The target is the DUF3861 domain-containing protein from Crenobacter luteus.

Target sequence: MQGHQYRITVAPLGADGLPHGEALAFDAPCHDDMLAVAARLKTAALFDDDTTTRLAVGLKLFGEVLIEQRAHPLFAPLAGGAFADFMRGLKTAARTASND

Starting nanobody, numbered sequentially along the chain: QVQLVESGGGLVQAGGSLRLSCAASGRTISNYDMGWFRQAQGKEREFVATIDWDGRITYYTNSVKGRFTISRDDATNTVYLQMNSLKPEDTAIYYCAARDPYRLSNSEEPEAYDYWGQGTQVTVSS

Predicted complex (target, then binder):
């Protein structure tokens, strides 16, 4: 099956909380349904919703680069290490919350 | 990039045992979460068991808990499913699957897995 595609926009905010300045926009492929991932992680209640949303989006954007570029020497130190343990911890927490 | 080949299926009487093997090639499985799924005729592919990339966490669908055991041997690049106390309702094609541990979708869903084997038939006679 084809994956998912998202348009990501980073829009700077001024002190009044309104958009200010030039935005960065790009399209990002993703193997996972990013919106479903964020919703599922929120059920684990590890953090507040805003923190969890930032975590979910950030992890998927970074993780998709890792999946695509796994052979690149820059990423070799991440294989099988603390980052993989962290990812497992998140998945375990989400599974436990869904089953409860 | 990763090729998965299942073996060990066959015909067995109810109450019997089978051990399925999933031989991986192309890349080592040491960095992949692995899973077993099954599909009975006329039904959707369903989750059976998963084992994470270093083997520390396993998880099973309720209908197989206590009867099936997933394991991995990274030295031989192989994943196993030991199936004991088999029942006619276990009859299905069994598929081995692999996913990158950076995937965050539910490990019980087939769409969470990137690589699939061709399947091996398990038939449990009453």
């Amino acid at each position: 099956m084809q994956g998912h595609q998202y348009r990501i926009t980073v829009a700077p905010l001024g002190a009044d909380g309104l958009p200010h300045g030039e935005a960065l926009a790009f399209d990002a492929p993703c193997h996972d349904d990013m919106l479903a991932v964020a919703a599922r992680l929120k059920t684990a209640a590890l953090f507040d919703d805003d923190t969890t949303t930032r975590l979910a989006v950030g992890l998927k954007l970074f993780g998709e680069v890792l999946i695509e570029q796994r052979a690149h020497p820059l990423f070799a130190p991440l294989a099988g290490g603390a980052f993989a343990d962290f990812m497992r911890g998140l998945k375990t927490a989400a599974r436990t919350a869904s089953n409860d | 990039q990763v090729q998965l080949v299942e073996s060990g299926g066959g015909l067995v009487q109810a109450g019997g045992s089978l051990r399925l093997s999933c031989a991986a090639s192309g890349r080592t499985i040491s960095n992949y979460d692995m899973g077993w799924f099954r599909q009975a005729q006329g039904k959707e592919r369903e989750f059976v068991a998963t084992i994470d990339w270093d083997g520390r966490i396993t998880y099973y669908t309720n209908s197989v808990k206590g009867r099936f055991t997933i394991s991995r041997d990274d030295a031989t690049n192989t994943v196993y499913l030991q199936m004991n106390s088999l029942k006619p309702e276990d009859t299905a094609i069994y598929y081995c699957a692999a996913r990158d541990p950076y995937r965050l979708s539910n490990s019980e869903e087939p769409e969470a897995y990137d690589y699939w084997g061709q399947g091996t038939q398990v038939t449990v006679s009453s």

All structures and outcomes described here are computed predictions, and none has been measured.

The first variant carries S107D in the binder's CDR3 and ranks better than the starting design. Serine offers a hydrogen bond to target R95, and aspartate turns this into a salt bridge. Pairing the charges plausibly outweighs the loss of binder L104's backbone hydrogen bond to target R40. This variant becomes the template, the design on which further substitutions are made.

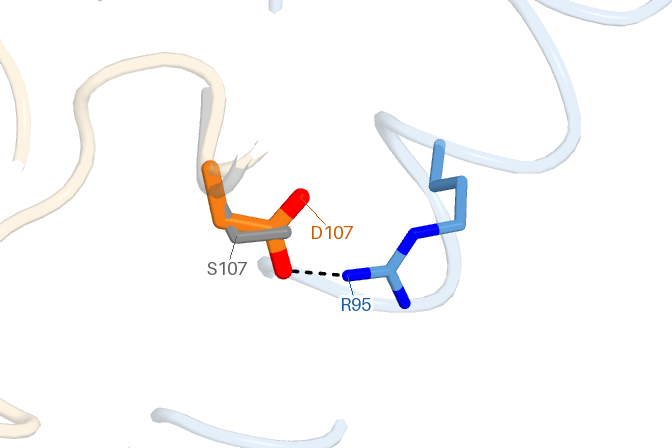
S107D beside target R95, with the old side chain gray, the new one orange and target residues blue. Throughout, dashed lines are the polar contacts of just the one model drawn; the text goes by what most predictions agree on, which may be fewer bonds.

Combining R99S, N106P and E108D in CDR3 is expected to hurt, so the template stays. Serine at 99 removes a positive charge near target K91 but forms no lasting contact. Proline at 106 rests against target R40, as asparagine does, and position 108 remains at the fringe. These contacts do not reveal which substitution is responsible.

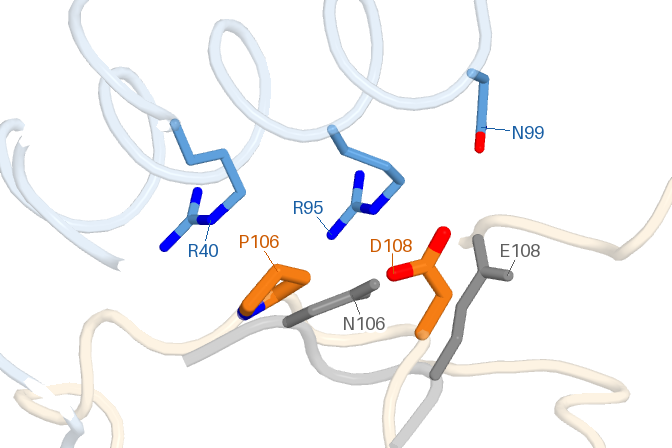
N106P and E108D with target R40, R95 and N99.

T50V in CDR2, with D100N and L104N in CDR3, ranks far worse and is dropped. The model can no longer place the binder reliably. In the template, T50 only grazes the target, D100 forms a salt bridge with target R70, and L104 nestles among target V37, L59, K60, M87 and K91. A polar asparagine probably suits that largely hydrophobic site poorly, although its effect is not isolated here.

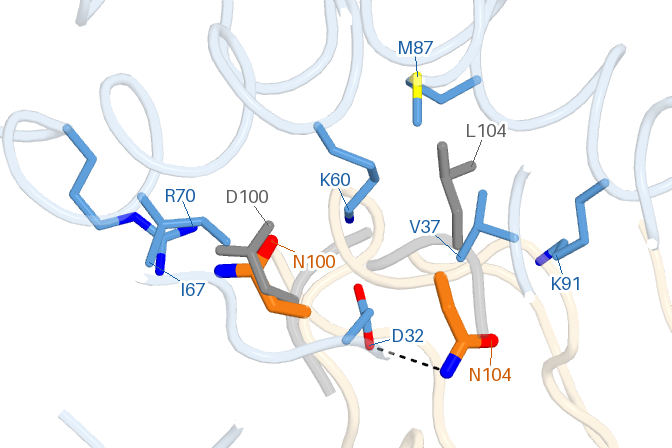
L104N and D100N with target residues including V37, I67, R70 and M87.

Y102E, in CDR3, ranks about the same, and the template is retained. Tyrosine lies against target L66, I67, F83 and M87. Glutamate gives up F83 and M87, but touches G63, L66 and I67 and preserves the backbone hydrogen bond to target K60. The aromatic ring therefore appears dispensable.

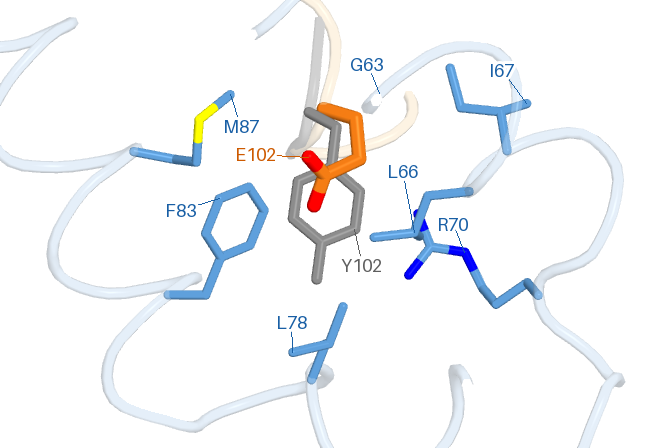
Y102E among target G63, L66, I67, F83 and M87.

Together, Y59T in CDR2 and R103M and D114A in CDR3 are expected to reduce affinity sharply and are discarded. No dependable binding geometry emerges. The template's Y59 leans on target R95 and hydrogen bonds to target N99, while its R103 bonds to the backbone of target H31 and pairs with target D32. D114 hardly makes contact. Methionine cannot reproduce arginine's polar interactions, which may account for part of the decline.

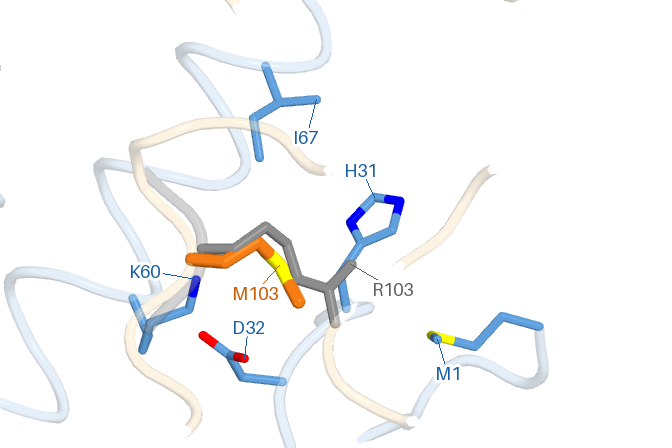
R103M near target H31, D32 and K60.

The CDR3 trio S105T, N106S and D107R ranks far worse and is not kept. With the binder's placement uncertain, only the old contacts offer clues. Binder S105 hydrogen bonds to target D32 through both backbone and side chain, N106 touches target R40, and D107 pairs with target R95. Arginine at 107 would replace that attraction with repulsion, making it a reasonable suspect.

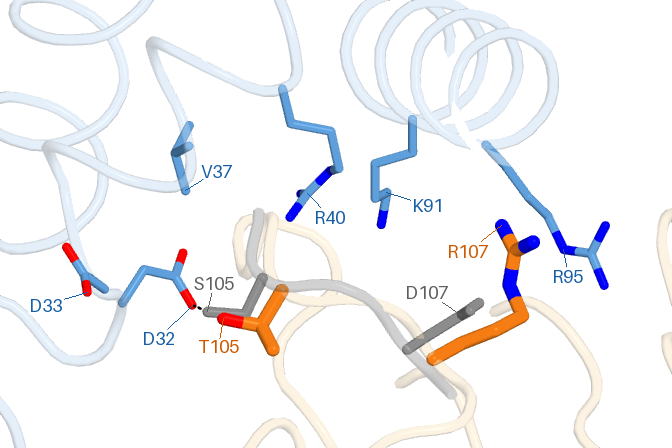
S105T and D107R with target residues including D32, R40 and R95.

S105D alone is expected to make little difference, so serine stays. Aspartate keeps the backbone hydrogen bond to target D32 and adds a bond to the backbone of target D33, while binder L104 regains its bond to target R40. However, the new carboxylate sits close to the negative charge of target D32. The gains and the repulsion may roughly cancel.

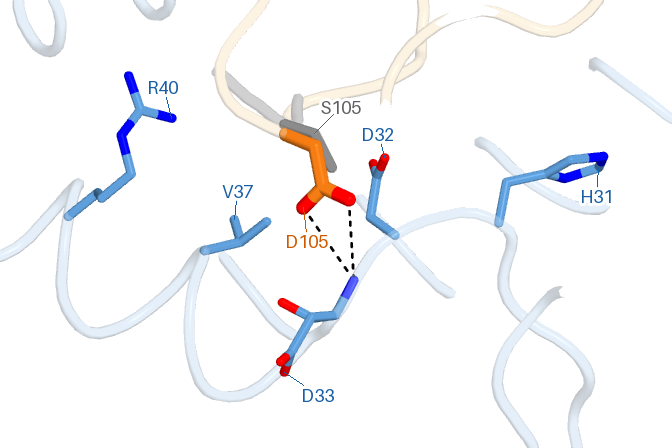
S105D with target H31, D32, D33 and R40.

Pairing R27E in CDR1 with R99E in CDR3 is expected to hurt, and neither is carried forward. Both remove a like-charge encounter: E27 only brushes target R70, and E99 forms a salt bridge with target K91. Binder N106 loses touch with target R40, but the contacts do not clearly explain the result. A new salt bridge does not guarantee a better design.

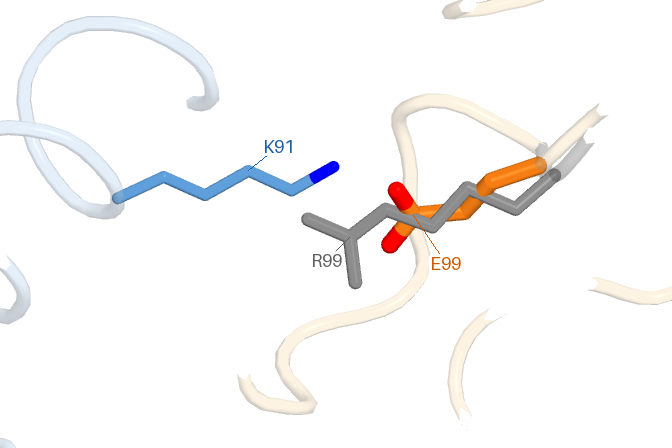
R99E beside target K91.

A variant with Y32A in CDR1 and D54E and Y59P in CDR2 ranks far worse and is set aside. The model finds no convincing complex. In the template, Y32 skims target R70, D54 pairs with target R88, and Y59 contacts target R95 and N99. Proline would remove those last interactions and could distort the local backbone, but the blame cannot be assigned to one substitution.

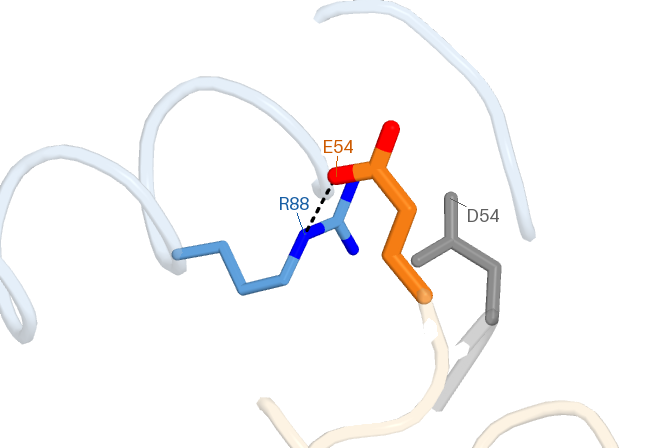
D54E beside target R88.

N106L, in CDR3, ranks worse, leaving the template unchanged. Leucine keeps the contact with target R40 and also reaches target L41, K91 and A94. Meanwhile, binder R56 stops resting against target R88, and binder Y59 loses its hydrogen bond to target N99. One reading is that the added local contact shifts the binder at the expense of CDR2.

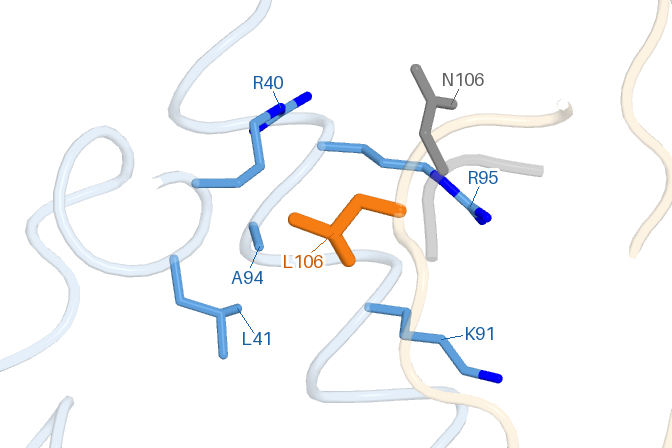
N106L among target R40, L41, K91 and A94.

P101W, also in CDR3, is expected to enhance affinity and joins the template. Proline contributes a backbone hydrogen bond to target K91. Tryptophan retains it and spreads its rings across target L78, A79, F83, A84 and M87. Covering this hydrophobic patch is the likely source of the gain. Nearby, binder W53 trades its contact with target G80 for a hydrogen bond to the backbone of target A79.

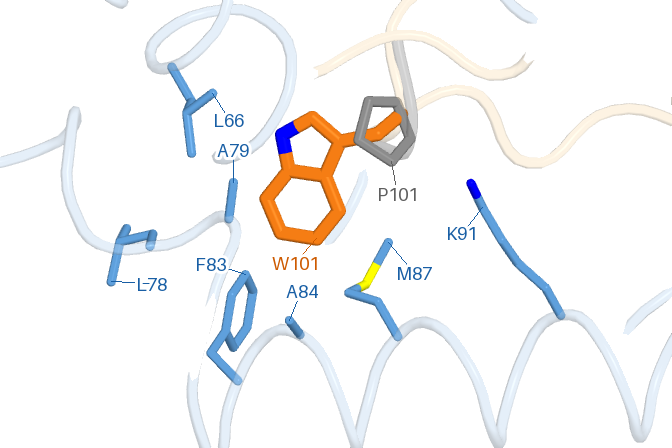
P101W with target L78, A79, F83, A84, M87 and K91.

With R99E and D100T together in CDR3, the design ranks far worse, so the template holds. E99 again pairs with target K91. Threonine at 100, however, loses aspartate's contact with target I67 and its salt bridge to target R70, and binder W101 loses its backbone bond to target K91. This suggests a disturbed loop, to which either substitution could contribute.

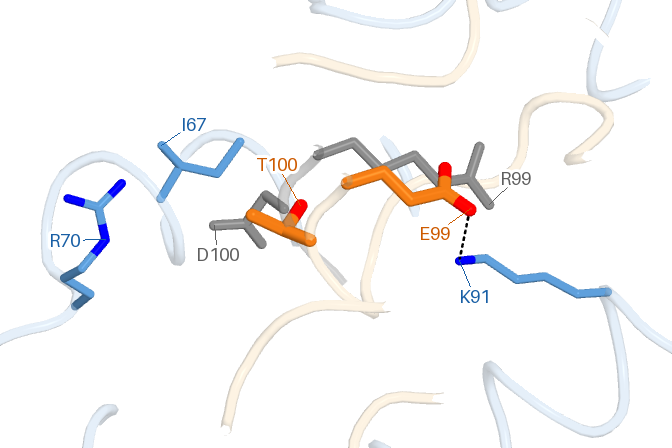
D100T and R99E with target I67, R70 and K91.

On its own, R99W is expected to reduce affinity and is not adopted. Tryptophan removes the like-charge encounter with target K91 and rests against that lysine instead, so the contacts offer no obvious explanation. Every variant so far that replaces binder R99 has ranked worse, hinting that this arginine may support the shape of CDR3.

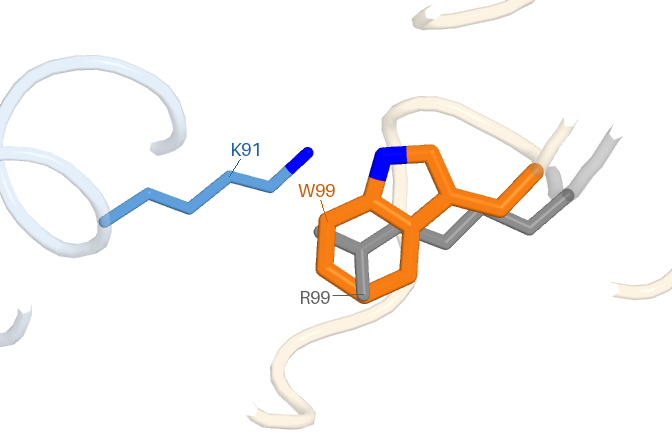
R99W beside target K91.

D114G, near the end of CDR3, leaves the ranking essentially level and is not retained. Aspartate only grazes target H31, and glycine makes no persistent contact. Binder W101 and Y102 adjust their contacts with no evident net benefit. Position 114 seems to contribute little in this template.

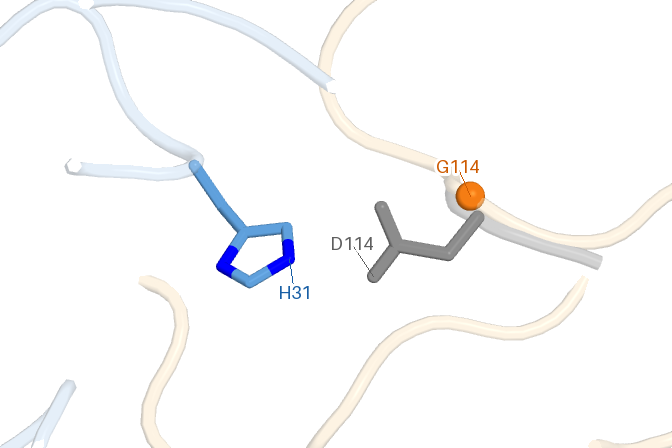
D114G near target H31.

Changing CDR3 with R103N is expected to hurt, and arginine stays. The long, positive side chain lies along target H31 and D32, bonding to the backbone of the first and forming a salt bridge with the second. Asparagine only skims target D32, K60 and K91. As a single substitution, this supports the idea that position 103 needs reach and positive charge.

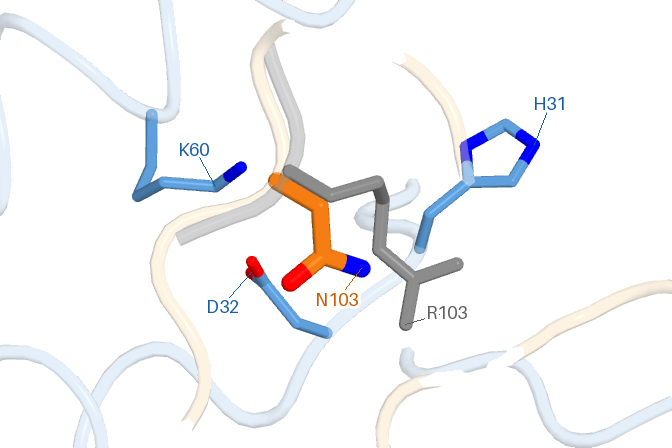
R103N with target H31, D32 and K60.

D54Q in CDR2, with Y102E and D114E in CDR3, ranks better and gives the new template. Q54 replaces a salt bridge to target R88 with a hydrogen bond. E102 forms a salt bridge with target K60, despite lying near the acidic target D32 and E64, and E114 remains peripheral. Y102E was neutral earlier, and it may fit better now that binder W101 covers the hydrophobic patch. The three substitutions arrive together, though, so none can claim the gain.

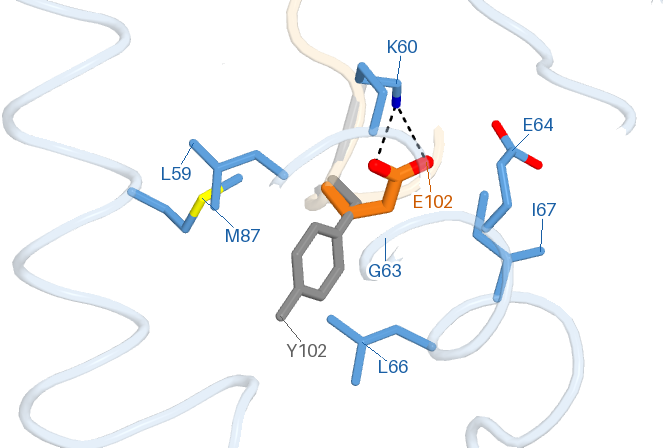
Y102E with target K60, G63, E64 and I67.

Q54R, in CDR2, is expected to reduce affinity, so glutamine remains. Arginine gains a salt bridge with target D85 and a backbone contact at target G80, but replaces the hydrogen bond to target R88 with a like-charge encounter. Binder D52 also loses its salt bridge to R88. Disrupting the interactions around that target arginine probably costs more than the new ones return.

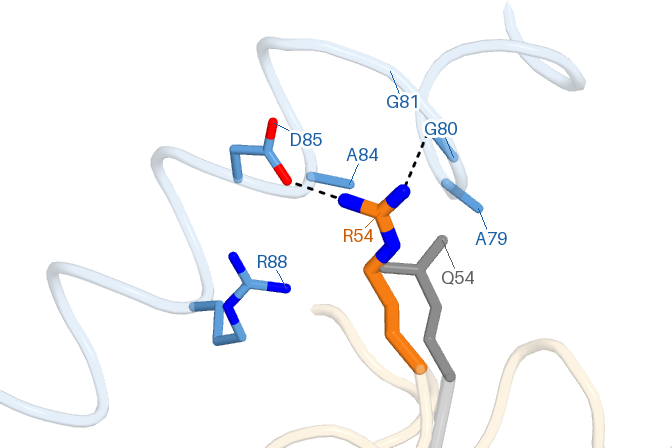
Q54R among target G80, D85 and R88.

D100P and E114D, both in CDR3, are expected to help and are kept. Proline maintains contact with target I67 but gives up the salt bridge to target R70. That arginine now pairs with binder E102 and hydrogen bonds to binder N31 in CDR1. Position 114 returns to its original aspartate and touches target M1. Proline may steady the loop while its neighbors take over R70, although the two substitutions are not separated.

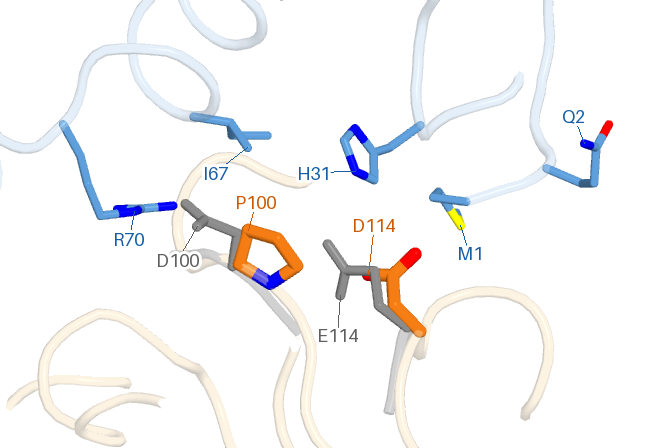
D100P and E114D with target M1, H31, I67 and R70.

This last variant is the best overall. It carries D54Q, D100P, P101W, Y102E and S107D, ranks far better than the starting design, and has a confidently modelled interface.

Final sequence: QVQLVESGGGLVQAGGSLRLSCAASGRTISNYDMGWFRQAQGKEREFVATIDWQGRITYYTNSVKGRFTISRDDATNTVYLQMNSLKPEDTAIYYCAARPWERLSNDEEPEAYDYWGQGTQVTVSS

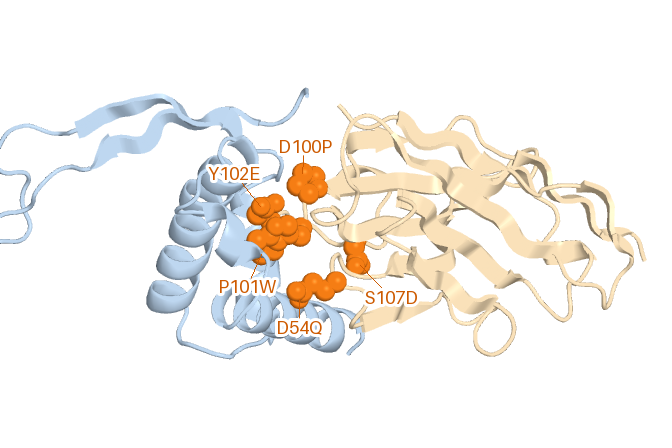
The final complex, with the target pale blue, the binder pale orange and side chains that differ from the start as orange spheres.

For this target, the predictions favor a CDR3 that combines hydrophobic coverage with well-placed charges. The clearest support is for tryptophan at binder position 101, over target L78, A79, F83 and M87, for arginine at 103, facing target D32, and for aspartate at 107, facing target R95. Leucine at 104 occupies the site by target V37, L59 and M87, though it is never changed alone. P100 beside target I67 and E102 near target K60 and R70 work in combination, and position 105 accepts serine or aspartate. In CDR2, the favored design surrounds target R88 with an acidic D52, an aromatic W53 and a neutral, polar Q54, and keeps Y59 against target R95.

The predictions argue against arginine at binder position 54, asparagine at 103 and leucine at 106. They also discourage replacing binder R99, despite its apparent repulsion from target K91. An added contact or salt bridge is best judged together with what it displaces elsewhere in the interface.